# Designing a minibinder against a Pelotomaculum endopeptidase

A lone tryptophan, the only one in the target sequence, sits among tyrosines and phenylalanines at the site studied here. The target was gamma-D-glutamyl-L-diamino acid endopeptidase 1 from Pelotomaculum, possibly just one domain of it, and the binder was a 68-residue helical miniprotein. All structures and outcomes below were predicted by a model and remain unverified by experiment.

Target sequence: MLQTNPCPPGSSTYTVMAGDSLYLISEKLNVPFTLLYAANRGVDPSNLQIGQVLCIPPNPCTGNTYPLVIEEGFTLSQIGIWYGLTVEEIIAANPGVDPDNLQVGQILCLPVKKR

Starting binder: QFVLFLILMTKYEIGKRTKDIEEFEEVKKALEKLLKETKNDKELYNLVKEQVKIVEKELEKLREEENQ

Folding the sequences together gives this model.
């Protein structure tokens, strides 16, 4: 199910405190930055206000993977180049993905590879 | 541009989990280039500037761990 405005299904909330940034909140709550940003696109990440309420989305990716939110123009081939993955590895980590029909807002779970 | 920033944020987060110093050095260099290109976009410039500092701090930490 595509995310809607307001919060994505299963989200909790967080109230912005003094000294917060979107990155620091992602670290404090152990929520991937890309998911946090995607759940709060109407928010100016450079100008958070104390008392502002953010959506804290669930992370659908499990194991040794990291979520990537699809933006306009992304392809599996380009994603593979950016992160050092083959298209086959990405597909294996995302059962049922249609490599020719990625949707903006779709979440892919990227294998975290060691050197 | 903002999409490139998101790409680099993901590279950083993956590199942090793999403790990949070479990846961090590449991300830092790309962020520094992006910082120069975004001087006229105050919001993005500030986000990139903050991220450059974060990456530098993490890289220093990993280099210290390697030297133990």

The binder's first helix ran past the target's Tyr23, Phe33, Tyr37, Tyr66, Phe74, Trp82 and Tyr83, while its third helix lay near target Ser21, Tyr23 and Asp44 to Ser46. Each mutant was made from, and compared with, the best design so far, called the reference. All swaps were in the binder.

## 1. I14Y/E22F/E50Y

The I14Y/E22F/E50Y mutant underperformed in silico. Binder Ile14 had rested on target Tyr66, whereas the larger tyrosine lay against Tyr83, Pro111 and Val112 and hydrogen-bonded to the Pro111 backbone. Binder Thr18 lost its hold on target Lys113 and Lys114. At position 50, a hydrogen bond to target Ser21 gave way to packing on Tyr23, and position 22 stayed off the interface. The bulk at 14 may have disturbed the end of the helix, but no swap was isolated.

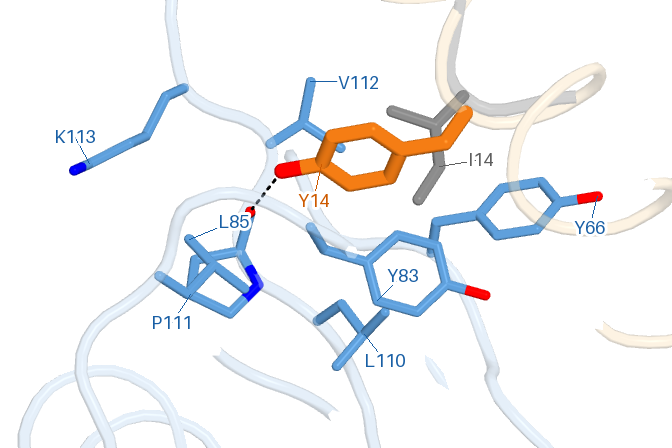
I14Y near target Tyr66, Tyr83, Pro111 and Val112, with the old side chain gray, the new one orange and target residues blue. These views use one predicted model apiece and draw its polar contacts as dashes; the text counts only contacts that most of the models share.

## 2. K11A/E13D/T18V

Predicted binding was essentially unchanged by K11A/E13D/T18V. Alanine at 11 still touched target Tyr83 but gave up the lysine's packing and backbone hydrogen bond with Trp82. Binder Asp13 added a hydrogen bond to target Tyr66 while remaining near the like-charged Glu27, and Val18 only grazed the target's tail. The lost contacts were perhaps dispensable or offset by new ones.

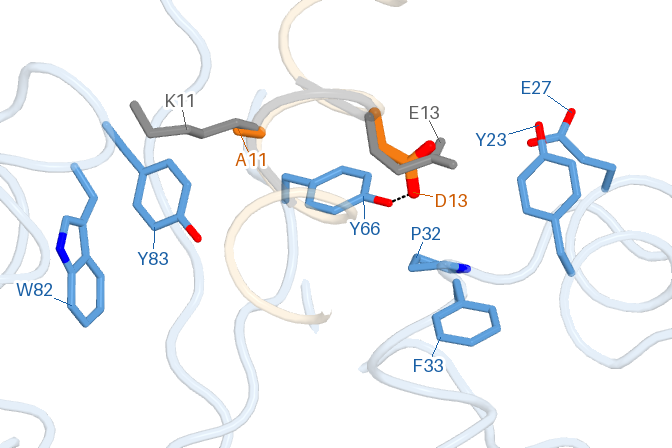
E13D and K11A with target Glu27, Tyr66, Trp82 and Tyr83.

## 3. E13Y/K16N/E50Q

With E13Y/K16N/E50Q, the binder was less likely to bind, by the model. The swaps replaced a glutamate lying on target Tyr66, a lysine salt-bridged to Glu27 and a glutamate hydrogen-bonded to Ser21. The mutant could not be placed reliably on the target, so there were no new contacts to explain the result.

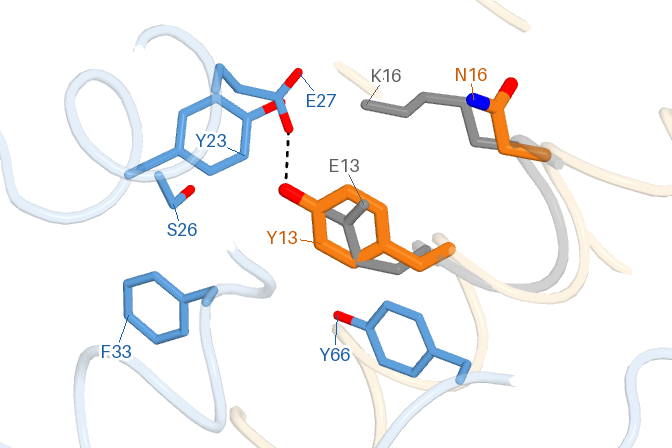
E13Y and K16N with target Tyr23, Glu27, Phe33 and Tyr66.

## 4. E13A/D20N/E23D

E13A/D20N/E23D performed on a par with the reference in silico. Alanine at 13 kept the contact with target Tyr66 and removed a negative charge from beside Glu27, which brought no evident benefit in this combination. Binder positions 20 and 23 had only brushed target Arg115, so there was probably little to lose there.

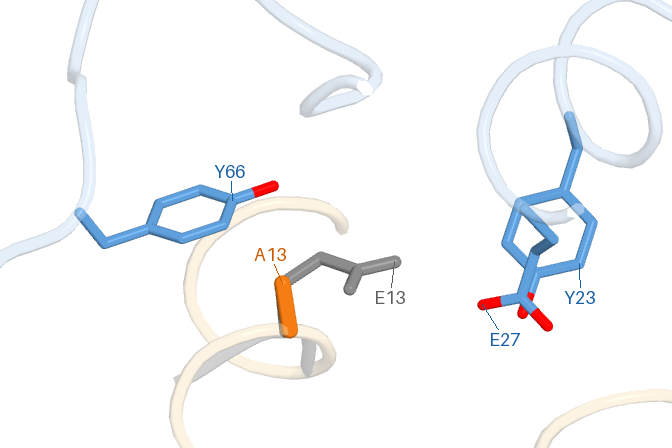
E13A with target Tyr23, Glu27 and Tyr66.

## 5. E50D

E50D made no real difference to predicted binding. Aspartate, one carbon shorter than glutamate, lost the hydrogen bond to target Ser21 and found no lasting partner. That bond apparently contributed little.

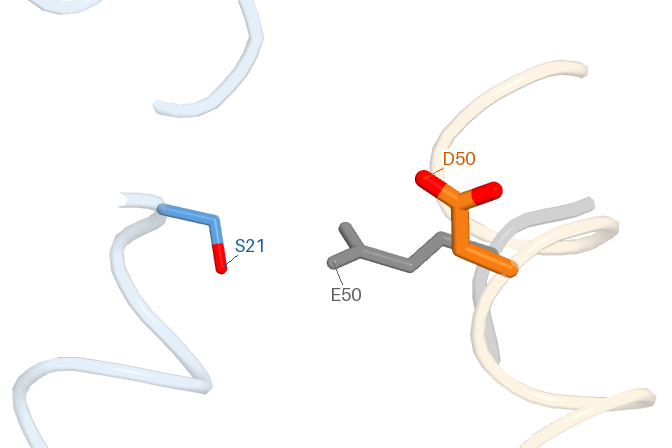
E50D beside target Ser21.

## 6. E43K

The charge reversal E43K left predicted binding about level. Binder Glu43 had sat near the like-charged target Asp44, and the lysine packed against that residue without forming a salt bridge. Water may have screened these charges enough that their sign mattered little.

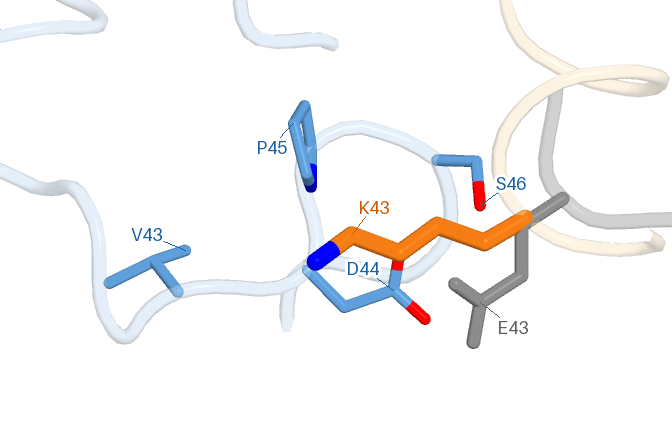
E43K beside target Asp44, Pro45 and Ser46.

## 7. V3I

V3I gave neither a predicted gain nor a loss. Isoleucine kept the valine's contact with target Phe74 and also reached Glu71. An extra methyl group against an acidic residue presumably offered little hydrophobic burial.

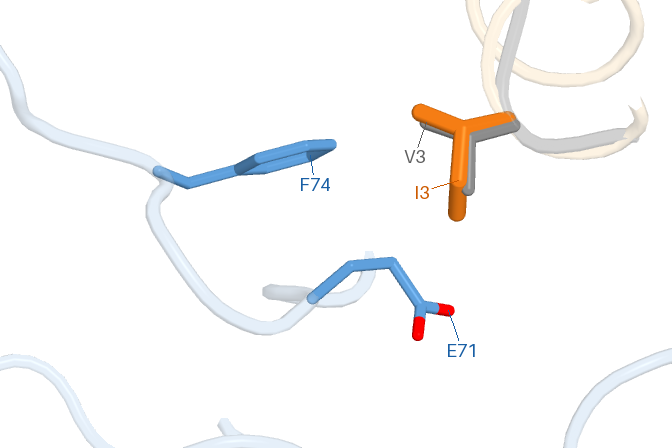
V3I with target Glu71 and Phe74.

## 8. T10V/R17M/L47H

By the model, T10V/R17M/L47H was about as likely to bind as the reference. Valine, similar in shape to threonine, stayed on target Tyr66 and Tyr83 and added Thr34. Methionine at 17 lost the arginine's hydrogen bond to the target Thr65 backbone but lay on Tyr66 and Val112. Binder His47 kept target Ser46 and lost Pro45, while binder Tyr12 let go of target Tyr23. Gains and losses may have cancelled.

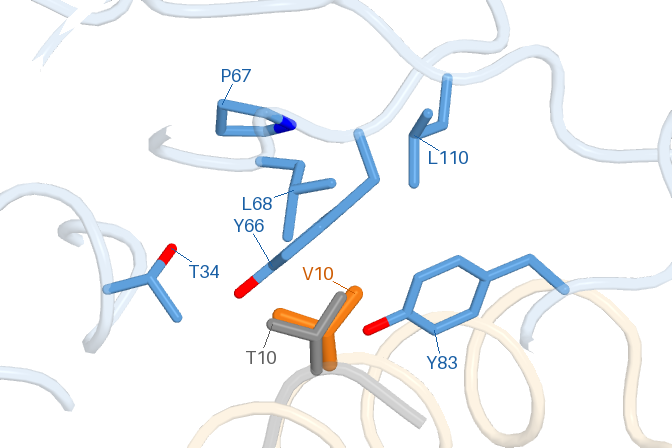
T10V with target Thr34, Tyr66, Leu68 and Tyr83.

## 9. F2M

F2M produced a predicted gain and became the reference. Methionine packed against target Tyr37, as phenylalanine had. Elsewhere, binder Val3 reached target Glu71 and Ile14 reached Val112, while Leu47 lost Ser46. A flexible side chain may have let the helix settle better than a rigid ring did, though the contacts at position 2 did not show why.

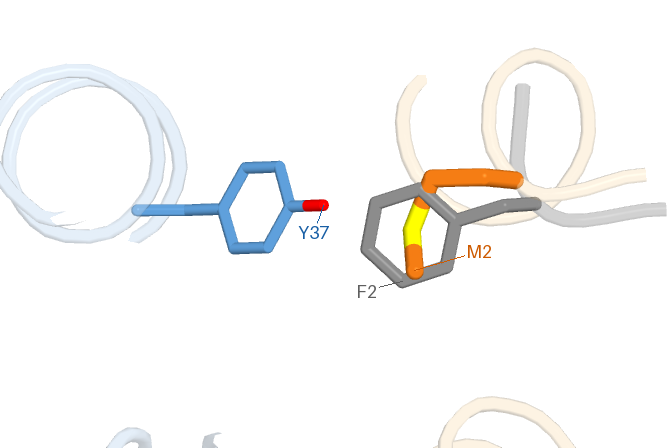
F2M against target Tyr37.

## 10. R17N

Predicted binding was reduced by R17N. Arginine had hydrogen-bonded to the target Thr65 backbone and packed on Val112, but the short, polar asparagine merely skimmed Tyr66. Binder Thr18 also came away from target Lys113 and Lys114. Since methionine had been tolerated at 17 in mutant 8, the lost packing was a likelier cause than the lost hydrogen bond.

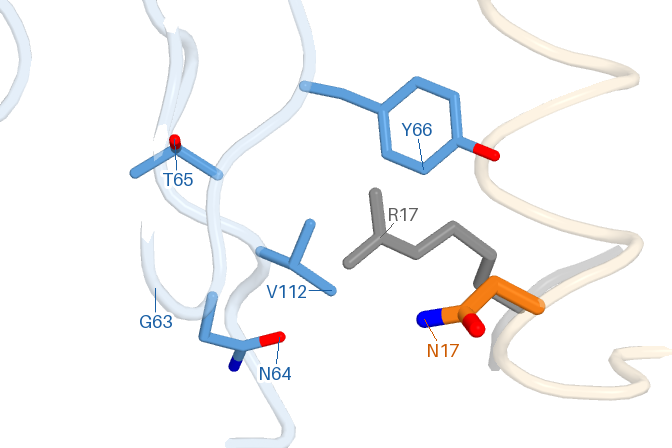
R17N with target Thr65, Tyr66 and Val112.

## 11. I14Y/R17M/E23I

I14Y/R17M/E23I resulted in a predicted loss. Binder Tyr14 again left target Tyr66 and hydrogen-bonded to the Pro111 backbone, and binder Thr18 lost target Lys114. Methionine at 17 covered target Tyr66 and Val112, while position 23 made no stable contact. Suspicion fell on I14Y, which was shared with mutant 1, although it was never tested alone.

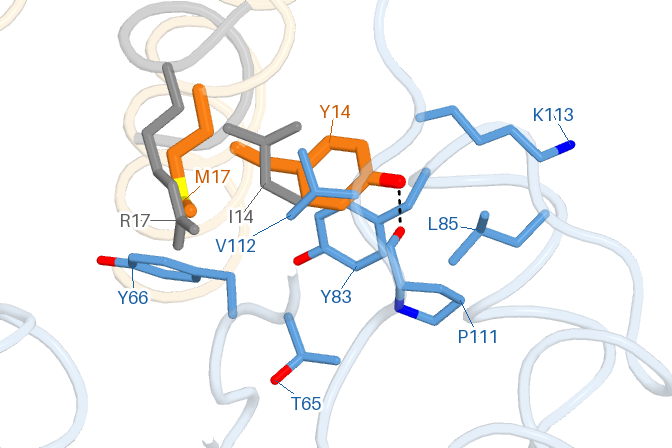
I14Y and R17M with target Thr65, Tyr66, Pro111 and Val112.

## 12. R17L

R17L roughly matched the reference in silico. Leucine could not hydrogen-bond to the target Thr65 backbone but stayed on Val112, even as binder Ile14 lost that contact. Alongside the asparagine result, this suggested that position 17 mainly needed enough nonpolar surface to cover the target's valine.

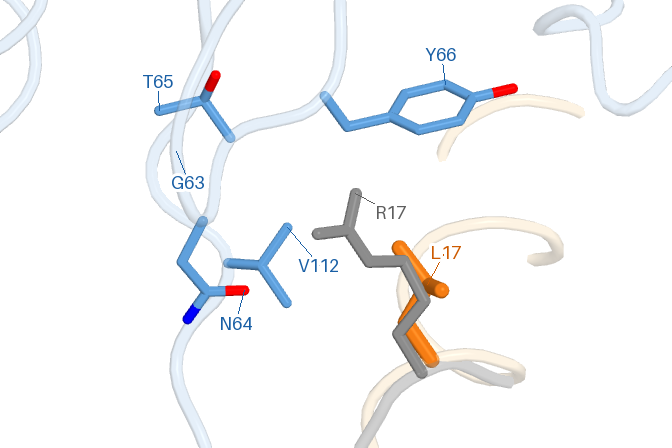
R17L with target Thr65, Tyr66 and Val112.

## 13. M9G

M9G made the design less likely to bind, by the model. Methionine had packed on target Tyr23 and Phe33, and glycine touched neither. Binder Tyr12 also lost its packing and hydrogen bond with target Tyr23. The swap probably left a gap beside the aromatic rings, and glycine may also have loosened the helix.

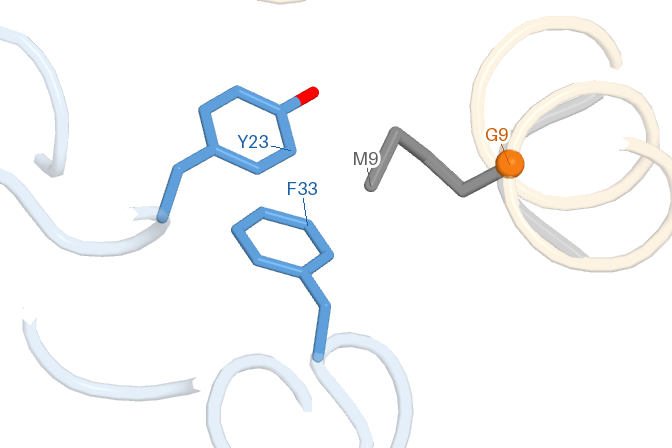
M9G with target Tyr23 and Phe33.

## 14. K11R

K11R outperformed the reference in silico and took its place. Arginine gave up the lysine's contacts with target Trp82, kept Tyr83 and packed against Arg115, which binder Glu23 now also touched. Flat guanidinium groups can stack despite their like charges, and nearby binder glutamates may have eased the repulsion, but the contacts did not settle the cause.

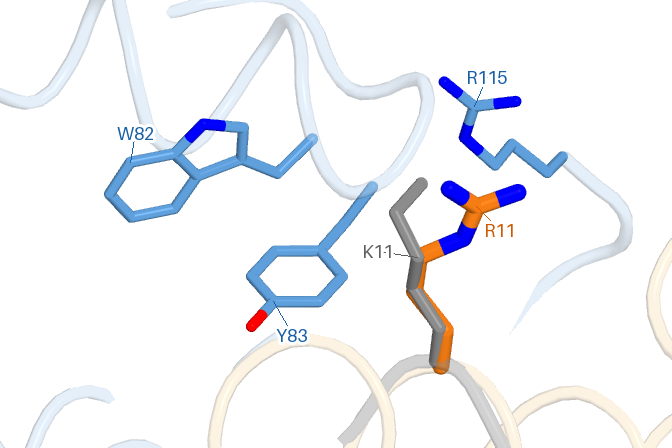
K11R with target Trp82, Tyr83 and Arg115.

## 15. V3I

On the new reference, V3I left predicted binding much as it was. Isoleucine lay on target Phe74 like the valine, while a backbone hydrogen bond between binder Ile7 and target Tyr83 disappeared. Either branched side chain seemed adequate here.

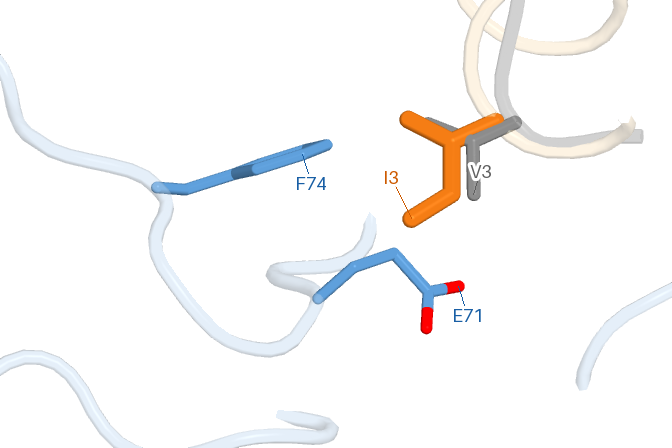
V3I beside target Glu71 and Phe74.

## 16. I14S

I14S caused a large predicted loss. Isoleucine had packed on target Tyr66 and Val112, whereas serine made only glancing contact with Val112 and Lys113. Target Arg115 also lost its packing with binder Arg11 and its salt bridge with binder Glu26. A small polar group probably left this hydrophobic patch uncovered and loosened the grip on the target's tail.

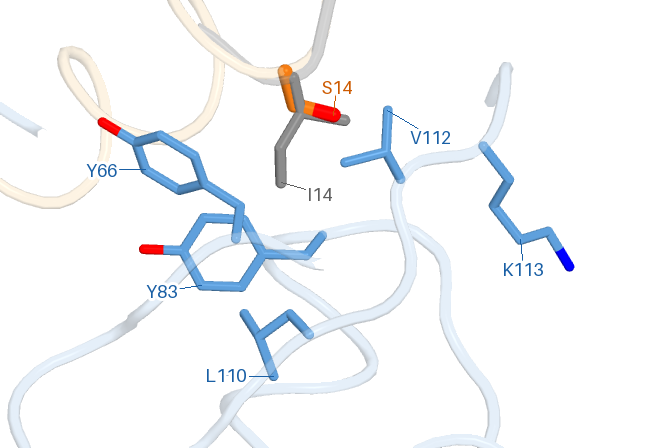
I14S with target Tyr66, Val112 and Lys113.

## 17. L6I/E13K/Q51A

Predicted binding improved with L6I/E13K/Q51A, which became the reference. Leucine at 6 had packed on target Tyr37, and isoleucine added Phe33 and Thr34. Lysine at 13 stayed on target Tyr66 and replaced the like-charge pairing with Glu27 by a salt bridge. Alanine at 51 settled on target Tyr23, which the glutamine had hardly reached. Binder Phe5 and Leu47 joined it there, though some contacts went, including that of binder Met9 with target Phe33. Each swap was a plausible contributor, but none was tested alone.

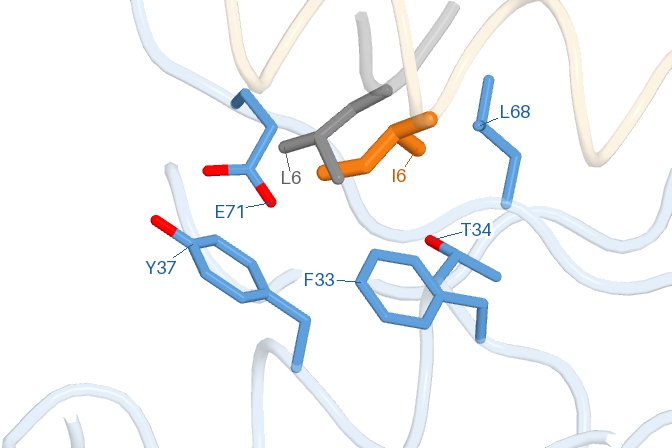
L6I with target Phe33, Thr34 and Tyr37.

## The final design

Mutant 17 was the best design overall, carrying F2M/L6I/K11R/E13K/Q51A. It far outperformed the starting binder in silico, and its interface was predicted with confidence.

Final binder: QMVLFIILMTRYKIGKRTKDIEEFEEVKKALEKLLKETKNDKELYNLVKEAVKIVEKELEKLREEENQ

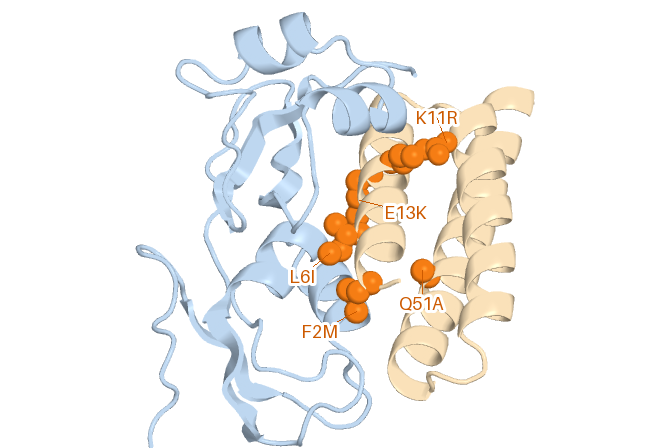
The final complex, with the target pale blue, the binder pale orange and side chains that differ from the start as orange spheres.

## What the target wants from a binder

The predictions favored nonpolar side chains along the binder's first helix. The clearest cases were Ile14 on target Tyr66 and Val112, Met9 on Tyr23, and arginine or leucine at 17 on Val112. Methionine was preferred to phenylalanine at 2, beside target Tyr37, and arginine to lysine at 11, beside Tyr83 and Arg115. Isoleucine at 6, lysine at 13 facing target Glu27, and alanine at 51 against Tyr23 were favored as a set.

The model was largely indifferent to the single swaps at binder positions 3, 43 and 50. It disfavored glycine at 9, asparagine at 17 and, most strongly, serine at 14. Tyrosine at 14 was probably also unsuitable, which pointed to a medium-sized hydrophobic side chain as the best fit there.